Redesigning an antibody against a cyanobacterial transposase

The target was an IS891/IS1136/IS1341 transposase from Oscillatoriophycideae, possibly just one domain of it. The site comprised a short loop and neighboring helices, with charged and polar side chains surrounding small hydrophobic patches. The binder was an antibody Fv.

Target sequence: MLAKSFGCARWFYNYALNLTSETYKQTGKGLSRNEIIKLLPSLKKEYEWLSEVPSQVLQQAALNLSSAFLNFFEGRAKYPNFKKKALRYPLC

Starting antibody: VH: QITLKESGPTLVKPTQTLTLTCTFSGFSLSSYGIEISWIRQPPGKALEWLASINRNVPGSNNPSLKSRLTVTKDTSKNQVVLTMTNMDPVDTATYYCARIDEEYSPLSGMDVWGQGTLVTVSS VL: DIQMTQSPSSLSTSVGDRVTITCRASQGINKVLAWYQQKPGKAPKLLIYAASKLQSGVASRFSGSGSGTDFTFTISSLQPEDVATYFCQQSFGELPTFGQGTKLEIK

Modelled complex:
């Protein structure tokens, strides 16, 4: 369960980062935390395995991504990177 | 200055559909990080979140109310509309709309509220 | 669903006293917690967000602390105008939830 949950959280983070990057290119701003969280109902319908992940794990991923973008927009950090697959945490 | 105001009927009969409009000014729903939420408070009881909507549709609804809720927007009129079907006396409450602005923090609360409107459901 | 449990449910104290109200979340919510003040017949007013950050225009006698599941709201010196019901609220999850409230009165 933990390894699968980390893989699913990584997948969601990267999915949201990609979508946030597209929104940023089009509008000059990314997605907010609430906008990222509100992706989940539709994503869980399309990717039913997301429903098996504890919701707190997915919600923490949304918080992490939105915080990274705010730090980038305010000049405190570089553009967020995709999270890479860890050797001990296979794909979701 | 930022304001929100709820409007709609104050008396509804059981089984009827409630439609409330939140009209706001001083900001746009199309802006980054803006979300409008609907919250209700039965007399003497805790606040209950009902639904929210942001520049990205569709809106989000409280699952305990299932498909009774629909939230829509008209960004050009600065309005958000809540529709709640099959009203029952237990739905008697003050209904609020409130704003969340995440521009400066992803952890922001509901920083501006409307005055609220009491909706009574009775025969 | 994440339940928020406030304690105490009511409190009566004197002007100038230190007031402490707590909230406990049924699951970890990081610091995604807000505190609201609600006076009779009025809408809630945001006092504290992010567990400890003071909302603009709010008096400095109000403060908050905590992370995870246990949170504290403090009024350093109670004023007559602070008579109200106080609510915590988490928005970490997809379903924001509120505490049941703490009614604060002056003796």
């Amino acid at each position: 369960m933990l390894a699968k949950s980390f893989g699913c959280a990584r997948w969601f983070y990267n999915y949201a980062l990609n979508l946030t990057s597209e929104t940023y290119k089009q509008t000059g701003k990314g997605l907010s935390r609430n906008e990222i969280i509100k992706l989940l109902p539709s994503l869980k319908k399309e990717y039913e395995w997301l429903s098996e992940v504890p919701s707190q794990v997915l919600q923490q991923a949304a918080l992490n991504l939105s915080s990274a973008f705010l730090n980038f927009f305010e000049g405190r950090a570089k553009y967020p990177n995709f999270k890479k697959k860890a050797l001990r945490y296979p794909l979701c | 200055q930022i304001t929100l105001k709820e409007s709609g009927p104050t008396l509804v009969k059981p089984t009827q559909t409630l439609t409330l409009t939140c009209t706001f000014s001083g900001f746009s729903l199309s802006s980054y990080g803006i979300e409008i939420s609907w919250i209700r408070q039965p007399p003497g009881k805790a606040l209950e979140w009902l639904a929210s909507i942001n520049r990205n549709v569709p809106g989000s609804n409280n699952p305990s109310l299932k498909s009774r809720l629909t939230v829509t927007k008209d960004t050009s009129k600065n309005q958000v509309v809540l529709t709640m079907t099959n009203m029952d006396p237990v739905d008697t409450a003050t209904y609020y709309c409130a704003r969340i602005d995440e521009e400066y923090s992803p952890l922001s609360g509901m920083d501006v509220w409307g005055q609220g409107t009491l909706v009574t459901v009775s025969s | 669903d994440i339940q928020m449990t406030q304690s105490p449910s009511s409190l009566s104290t004197s002007v100038g006293d230190r007031v402490t109200i707590t909230c406990r979340a049924s699951q970890g919510i990081n610091k995604v917690l807000a505190w609201y003040q609600q006076k009779p017949g009025k809408a809630p007013k945001l006092l504290i967000y992010a567990a400890s950050k003071l909302q603009s225009g709010v008096a400095s006698r109000f403060s908050g602390s905590g992370s995870g599941t246990d949170f504290t709201f403090t009024i350093s010196s109670l004023q007559p105008e602070d008579v109200a019901t106080y609510f915590c609220q988490q928005s970490f999850g997809e379903l924001p939830t509120f505490g049941q409230g703490t009614k604060l009165e002056i003796k």

All structures and binding outcomes here were predicted from modeled interfaces, not measured. Numbering is sequential along each chain.

At the start, the heavy chain covered the target from K29 to K38, while the light chain reached target K44, Q56, Q59 and Q60. Both met target R33 and L63. Each mutant was compared with its parent, the best design so far, and its substitutions were kept only if it scored higher.

The first mutant was heavy-chain P106L in CDR-H3. The proline rested against target R33 and L63, with its backbone hydrogen-bonded to R33. The calculation disfavored the substitution. No reliable binding pose emerged, perhaps because the rigid proline ring had helped shape the loop.

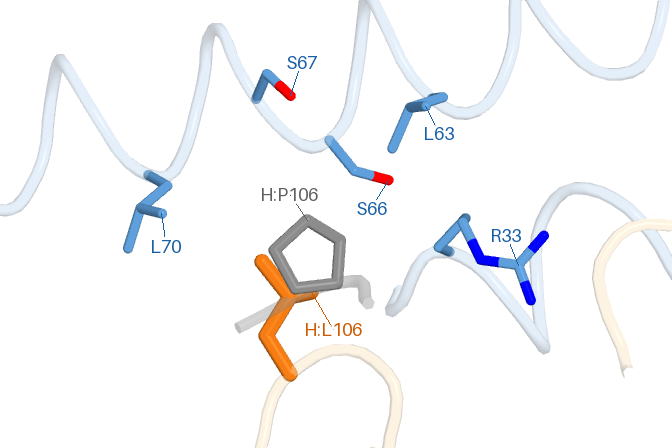
Heavy-chain P106L near target R33, L63 and S66, with the old side chain gray, the new one orange and target residues blue. Dashes in these pictures mark polar contacts in a single prediction; some don't hold up in repeat predictions, and the text doesn't count them.

Heavy-chain S30N changed a CDR-H1 serine that had no consistent contact with the target. This mutant scored above the parent and replaced it. The asparagine made no lasting contact either, so the contacts did not explain the gain.

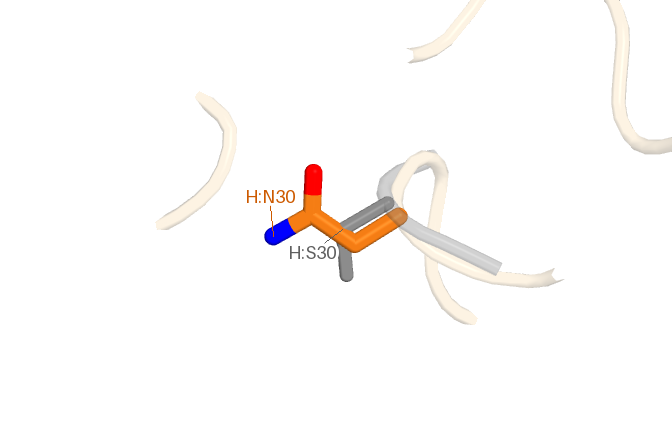
Heavy-chain S30N, with no target residue close enough to draw.

Next came heavy-chain L107W with light-chain G93K. The leucine grazed target R33 and L63, and the glycine grazed target Q59. The pair was expected to reduce affinity sharply, and the antibody could not be placed with confidence. Either larger side chain might have crowded the interface.

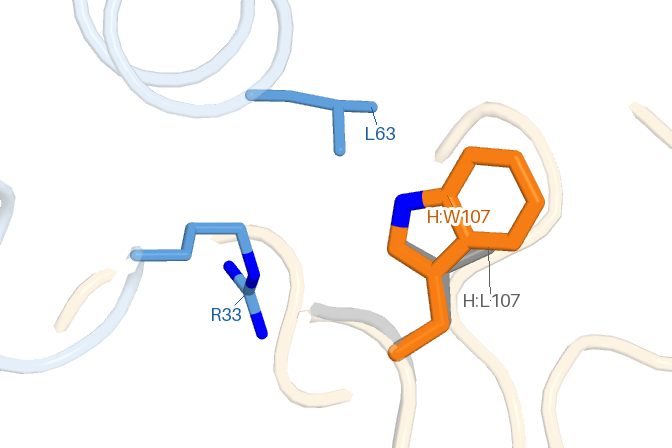
Heavy-chain L107W overlaid on the parent's pose, beside target R33 and L63.

Heavy-chain E102T replaced a CDR-H3 glutamate that hydrogen-bonded to target S32 and N34 and to the backbone of R33 and N34. It scored far below the parent, with no dependable pose. A carboxylate suits the exposed backbone amides at the start of a helix, and the shorter, uncharged threonine probably could not reproduce that network.

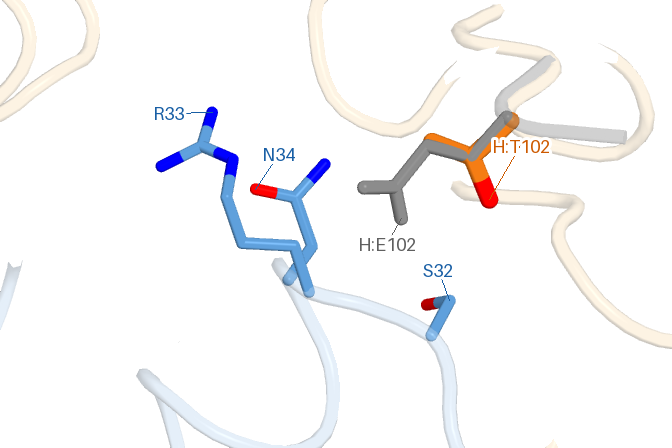
Heavy-chain E102T overlaid on the parent's pose, with target S32, R33 and N34.

In heavy-chain G33T/N54K, the original glycine lightly touched target S32, and the asparagine lay against target E35. The combination was predicted to be very harmful. The pose became uncertain, even though lysine could in principle pair with E35. Crowding at position 33 or repulsion from target K38 might have been responsible.

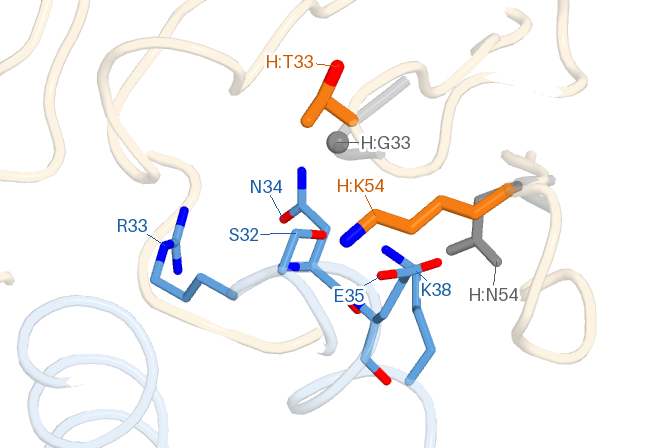
Heavy-chain G33T/N54K overlaid on the parent's pose, near target S32, E35 and K38.

Heavy-chain G33S/P106L revisited the glycine beside target S32 and the proline on target R33 and L63. The calculation strongly disfavored it and found no convincing pose. P106L had already scored poorly alone, and serine may have added to the cost, although the parent had changed in between.

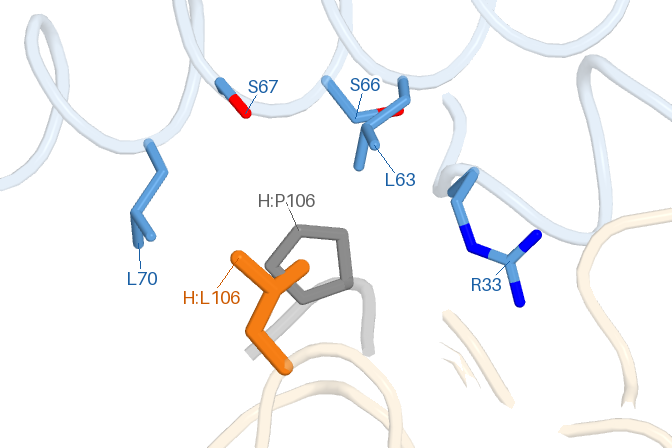
Heavy-chain P106L with target R33, L63, S66, S67 and L70.

Heavy-chain V57N was paired with light-chain E94F. The valine brushed target K38 and L39. The CDR-L3 glutamate lay against target I37 and L40, formed a salt bridge with K44 and hydrogen-bonded to Q59. The pair was predicted to be harmless, with no real gain. The asparagine still brushed K38, while the phenylalanine settled on I37, K38 and P41. Nonpolar packing may have made up for the lost polar bonds.

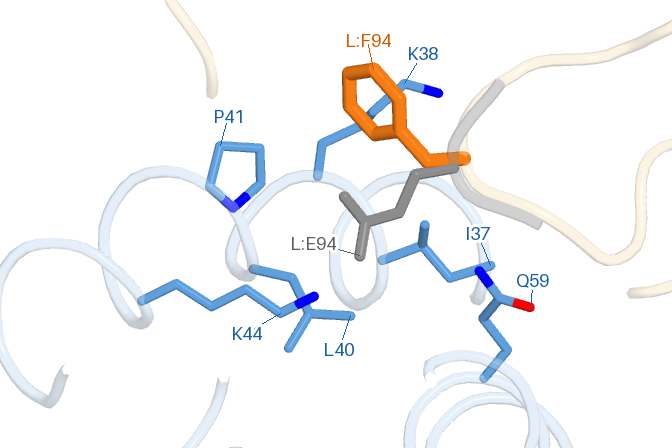
Light-chain E94F among target I37, K38, P41 and K44.

Heavy-chain S52A/E103L altered residues in marginal contact with target K38 and L70, respectively. The mutant scored far below the parent and had no trustworthy pose. Such faint contacts did not explain the drop, though either polar residue might have supported the antibody's own loops.

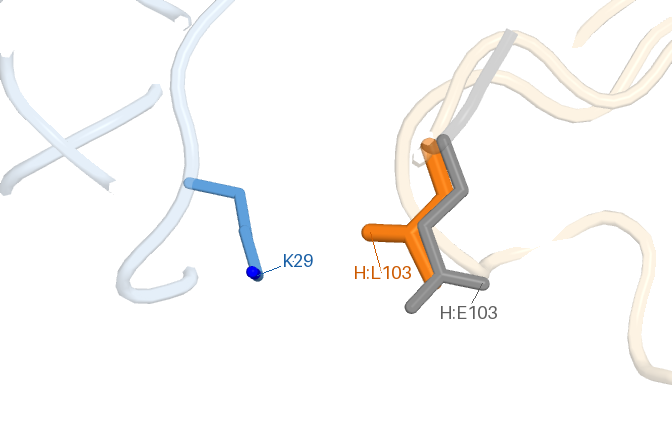
Heavy-chain E103L with target K29.

Heavy-chain G33I came with light-chain F92Y. The glycine bordered target S32, and the phenylalanine lay across target Q56, Q59 and Q60. A large loss of affinity was predicted, and the binding geometry was unresolved. Each mutant replacing heavy-chain G33 had now fared badly, suggesting little room there, but none had changed it alone.

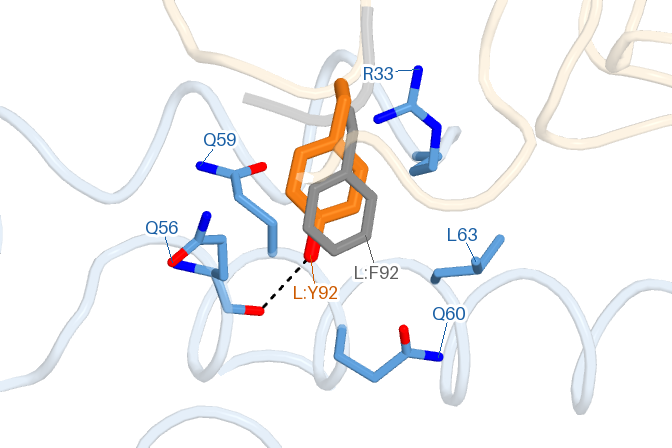
Light-chain F92Y beside target Q56, Q59 and Q60.

Heavy-chain Y32T/N54R replaced the tyrosine spanning target K29, G30, L31 and S32, along with the asparagine on target E35. It was heavily disfavored by the calculation, which gave no reliable pose. Threonine probably could not cover the loop as the ring had, and a positive charge at position 54 was again a suspect.

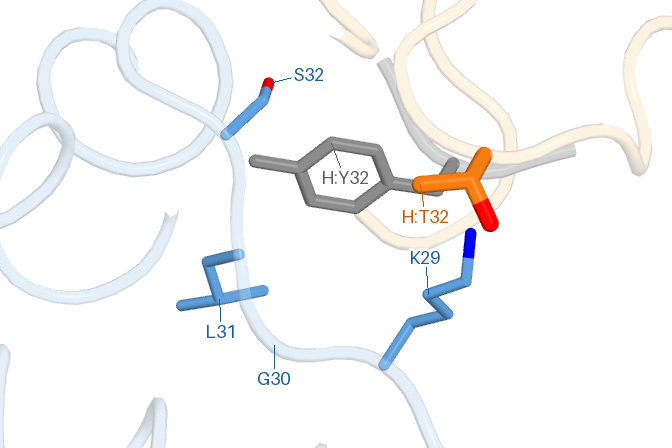
Heavy-chain Y32T overlaid on the parent's pose, along target K29 through S32.

Light-chain F92L/E94L changed the phenylalanine on the target's glutamines and the glutamate contacting target I37, L40, K44 and Q59. The mutant scored level with the parent. Light-chain L92 kept only Q59 among the glutamines and made a backbone hydrogen bond to target R33, while L94 covered target I37, K38 and P41. Heavy-chain N54 lost its contact with target E35. Gains and losses may have canceled.

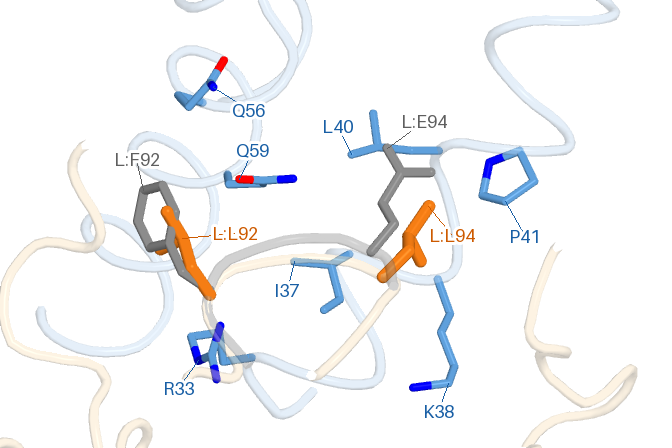
Light-chain F92L/E94L with target R33, I37, K38, P41 and Q59.

Heavy-chain I100Y and light-chain G93N enlarged residues that skimmed target N34 and Q59, respectively. Expected affinity was about unchanged. The tyrosine still only skimmed N34, while the asparagine pressed against Q59. Light-chain F92 lost target Q60, and light-chain E94 traded target I37 and L40 for P41, so contacts seemed mainly to have been redistributed.

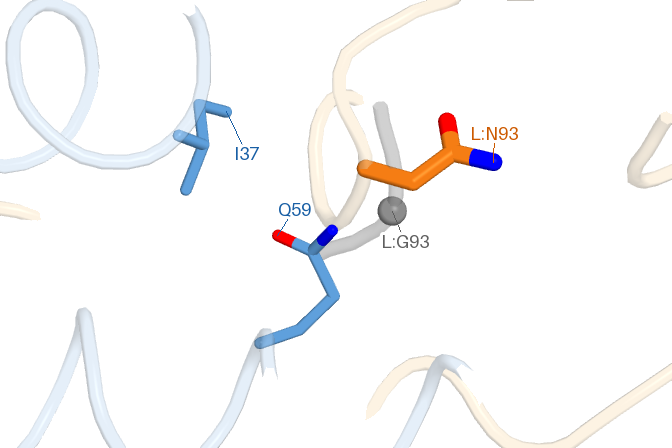
Light-chain G93N near target I37 and Q59.

Light-chain S91P replaced a CDR-L3 serine whose backbone hydrogen-bonded to target R33. It was predicted to be harmful. That bond survived, but neighboring light-chain F92 lost contact with target Q60, suggesting that proline had distorted the loop.

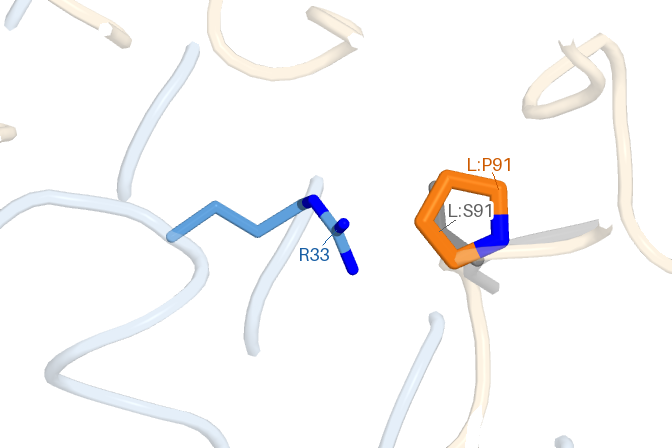
Light-chain S91P beside target R33.

Heavy-chain Y104M with light-chain G93A changed residues in glancing contact with target L70 and Q59, respectively. The calculation had no real preference between mutant and parent. The methionine stayed at the edge of L70, and the alanine grazed target I37 and Q59. Light-chain N30 lost target L63 and light-chain E94 lost target I37, apparently at little net cost.

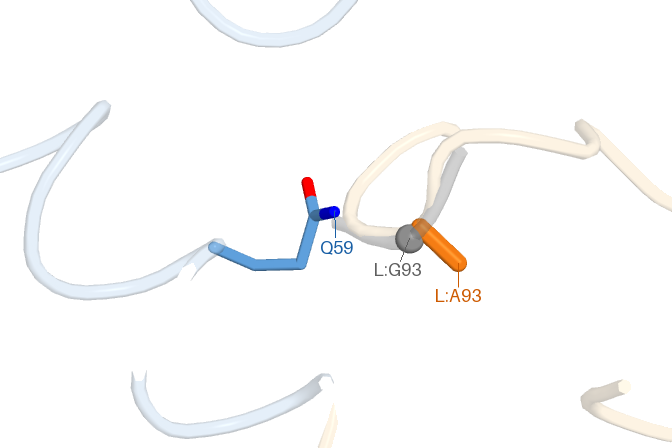
Light-chain G93A beside target Q59.

Heavy-chain S60D put an acid in place of a CDR-H2 serine resting on target K38. It was predicted to be harmless but no help. The aspartate touched K38 without forming a salt bridge, which may be why the charge added nothing. Light-chain E94 also lost contact with target I37.

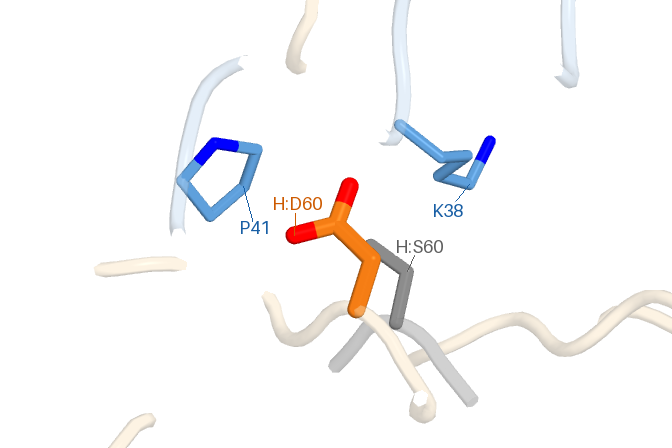
Heavy-chain S60D near target K38 and P41.

Heavy-chain R55K exchanged an arginine that formed a salt bridge with target E35 and hydrogen-bonded to the backbone of target G30. The mutant scored about the same as the parent. The lysine made only a backbone hydrogen bond to E35, and heavy-chain E102 lost its bond to the target R33 backbone. New hydrogen bonds, from heavy-chain E35 to target N34 and heavy-chain N54 to target K38, may have compensated.

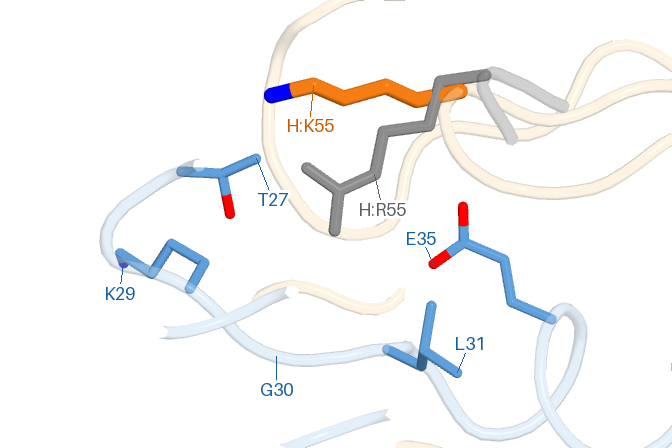
Heavy-chain R55K with target K29, G30, L31 and E35.

Heavy-chain N54M was combined with light-chain N30D. The heavy-chain asparagine touched target E35, while the light-chain one, in CDR-L1, hydrogen-bonded to target Q60 and lay against L63. The pair was expected to enhance affinity, and this mutant became the parent. The methionine stretched across target N34, E35 and K38, and the aspartate kept its predecessor's contacts. Heavy-chain E35 switched from packing to hydrogen bonding with target N34, while heavy-chain S60 and E102 lost packing against target K38 and R33, respectively. Methionine's flexible, uncharged reach was a plausible reason for the gain, but neither substitution was tested alone.

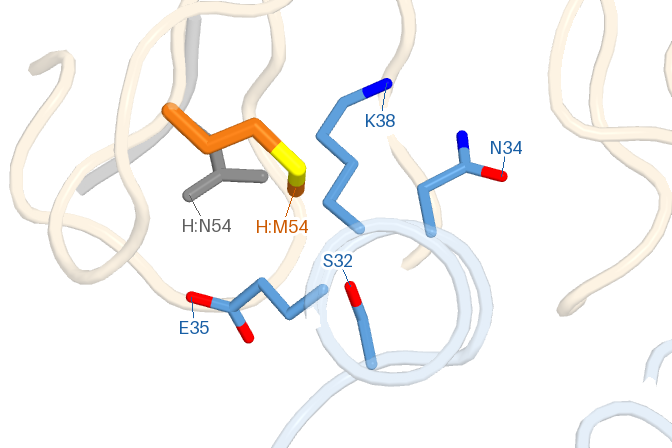
Heavy-chain N54M with target S32, N34, E35 and K38.

Heavy-chain I100T was joined with light-chain E94L. The isoleucine just reached target N34, and the glutamate lay on target I37 and L40, with a salt bridge to K44. The calculation favored the mutant, and both substitutions were kept. The threonine remained in light contact with N34, while the leucine gave up the salt bridge and covered target I37, K38 and P41. Leucine plausibly suited that nonpolar patch, but E94L had brought no gain alongside F92L. Keeping the phenylalanine or adding the threonine may have made the difference.

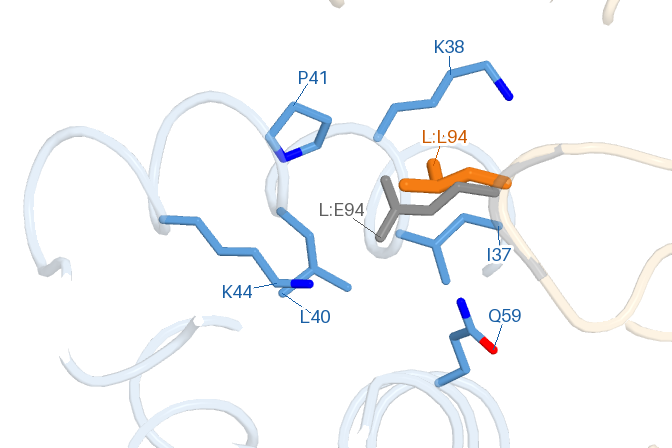
Light-chain E94L among target I37, K38, L40, P41 and K44.

That mutant was the best design overall, carrying heavy-chain S30N/N54M/I100T and light-chain N30D/E94L. It scored far above the starting antibody, and its interface was modeled with confidence.

Final antibody: VH: QITLKESGPTLVKPTQTLTLTCTFSGFSLNSYGIEISWIRQPPGKALEWLASIMRNVPGSNNPSLKSRLTVTKDTSKNQVVLTMTNMDPVDTATYYCARTDEEYSPLSGMDVWGQGTLVTVSS VL: DIQMTQSPSSLSTSVGDRVTITCRASQGIDKVLAWYQQKPGKAPKLLIYAASKLQSGVASRFSGSGSGTDFTFTISSLQPEDVATYFCQQSFGLLPTFGQGTKLEIK

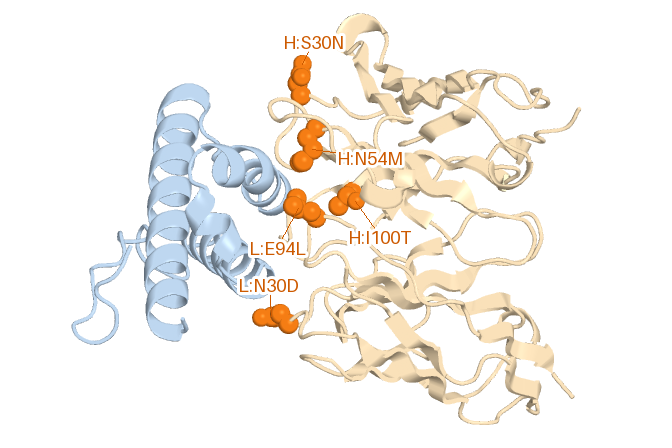
The final complex, with the target pale blue, the antibody pale orange and the substituted side chains as orange spheres.

Around the target's loop and the helix following it, the predictions favored a polar anchor: heavy-chain E102, bonded to target S32, R33 and N34. The best design surrounded it with an aromatic heavy-chain Y32 over the loop, an acidic heavy-chain E35 opposite target K38, a basic heavy-chain R55 opposite target E35, and a long, uncharged heavy-chain M54. Heavy-chain N30 was favored without any consistent contact.

Across the rest of the site, they favored nonpolar packing supported by hydrogen bonds. Heavy-chain P106 and light-chain S91 and F92 held target R33 through their backbones, the F92 ring covered the target's glutamines, light-chain D30 bonded to target Q60, and light-chain L94 sat on target I37 and P41. The salt bridge to target K44 appeared dispensable.

The clearest substitutions to avoid were heavy-chain E102T and P106L and light-chain S91P, each disfavored alone. With less certainty, because they were tried only in pairs, the predictions also argued against heavy-chain changes that added a side chain at 33, put a positive charge at 54, removed the ring at 32, added bulk at 107 or made 52 and 103 nonpolar.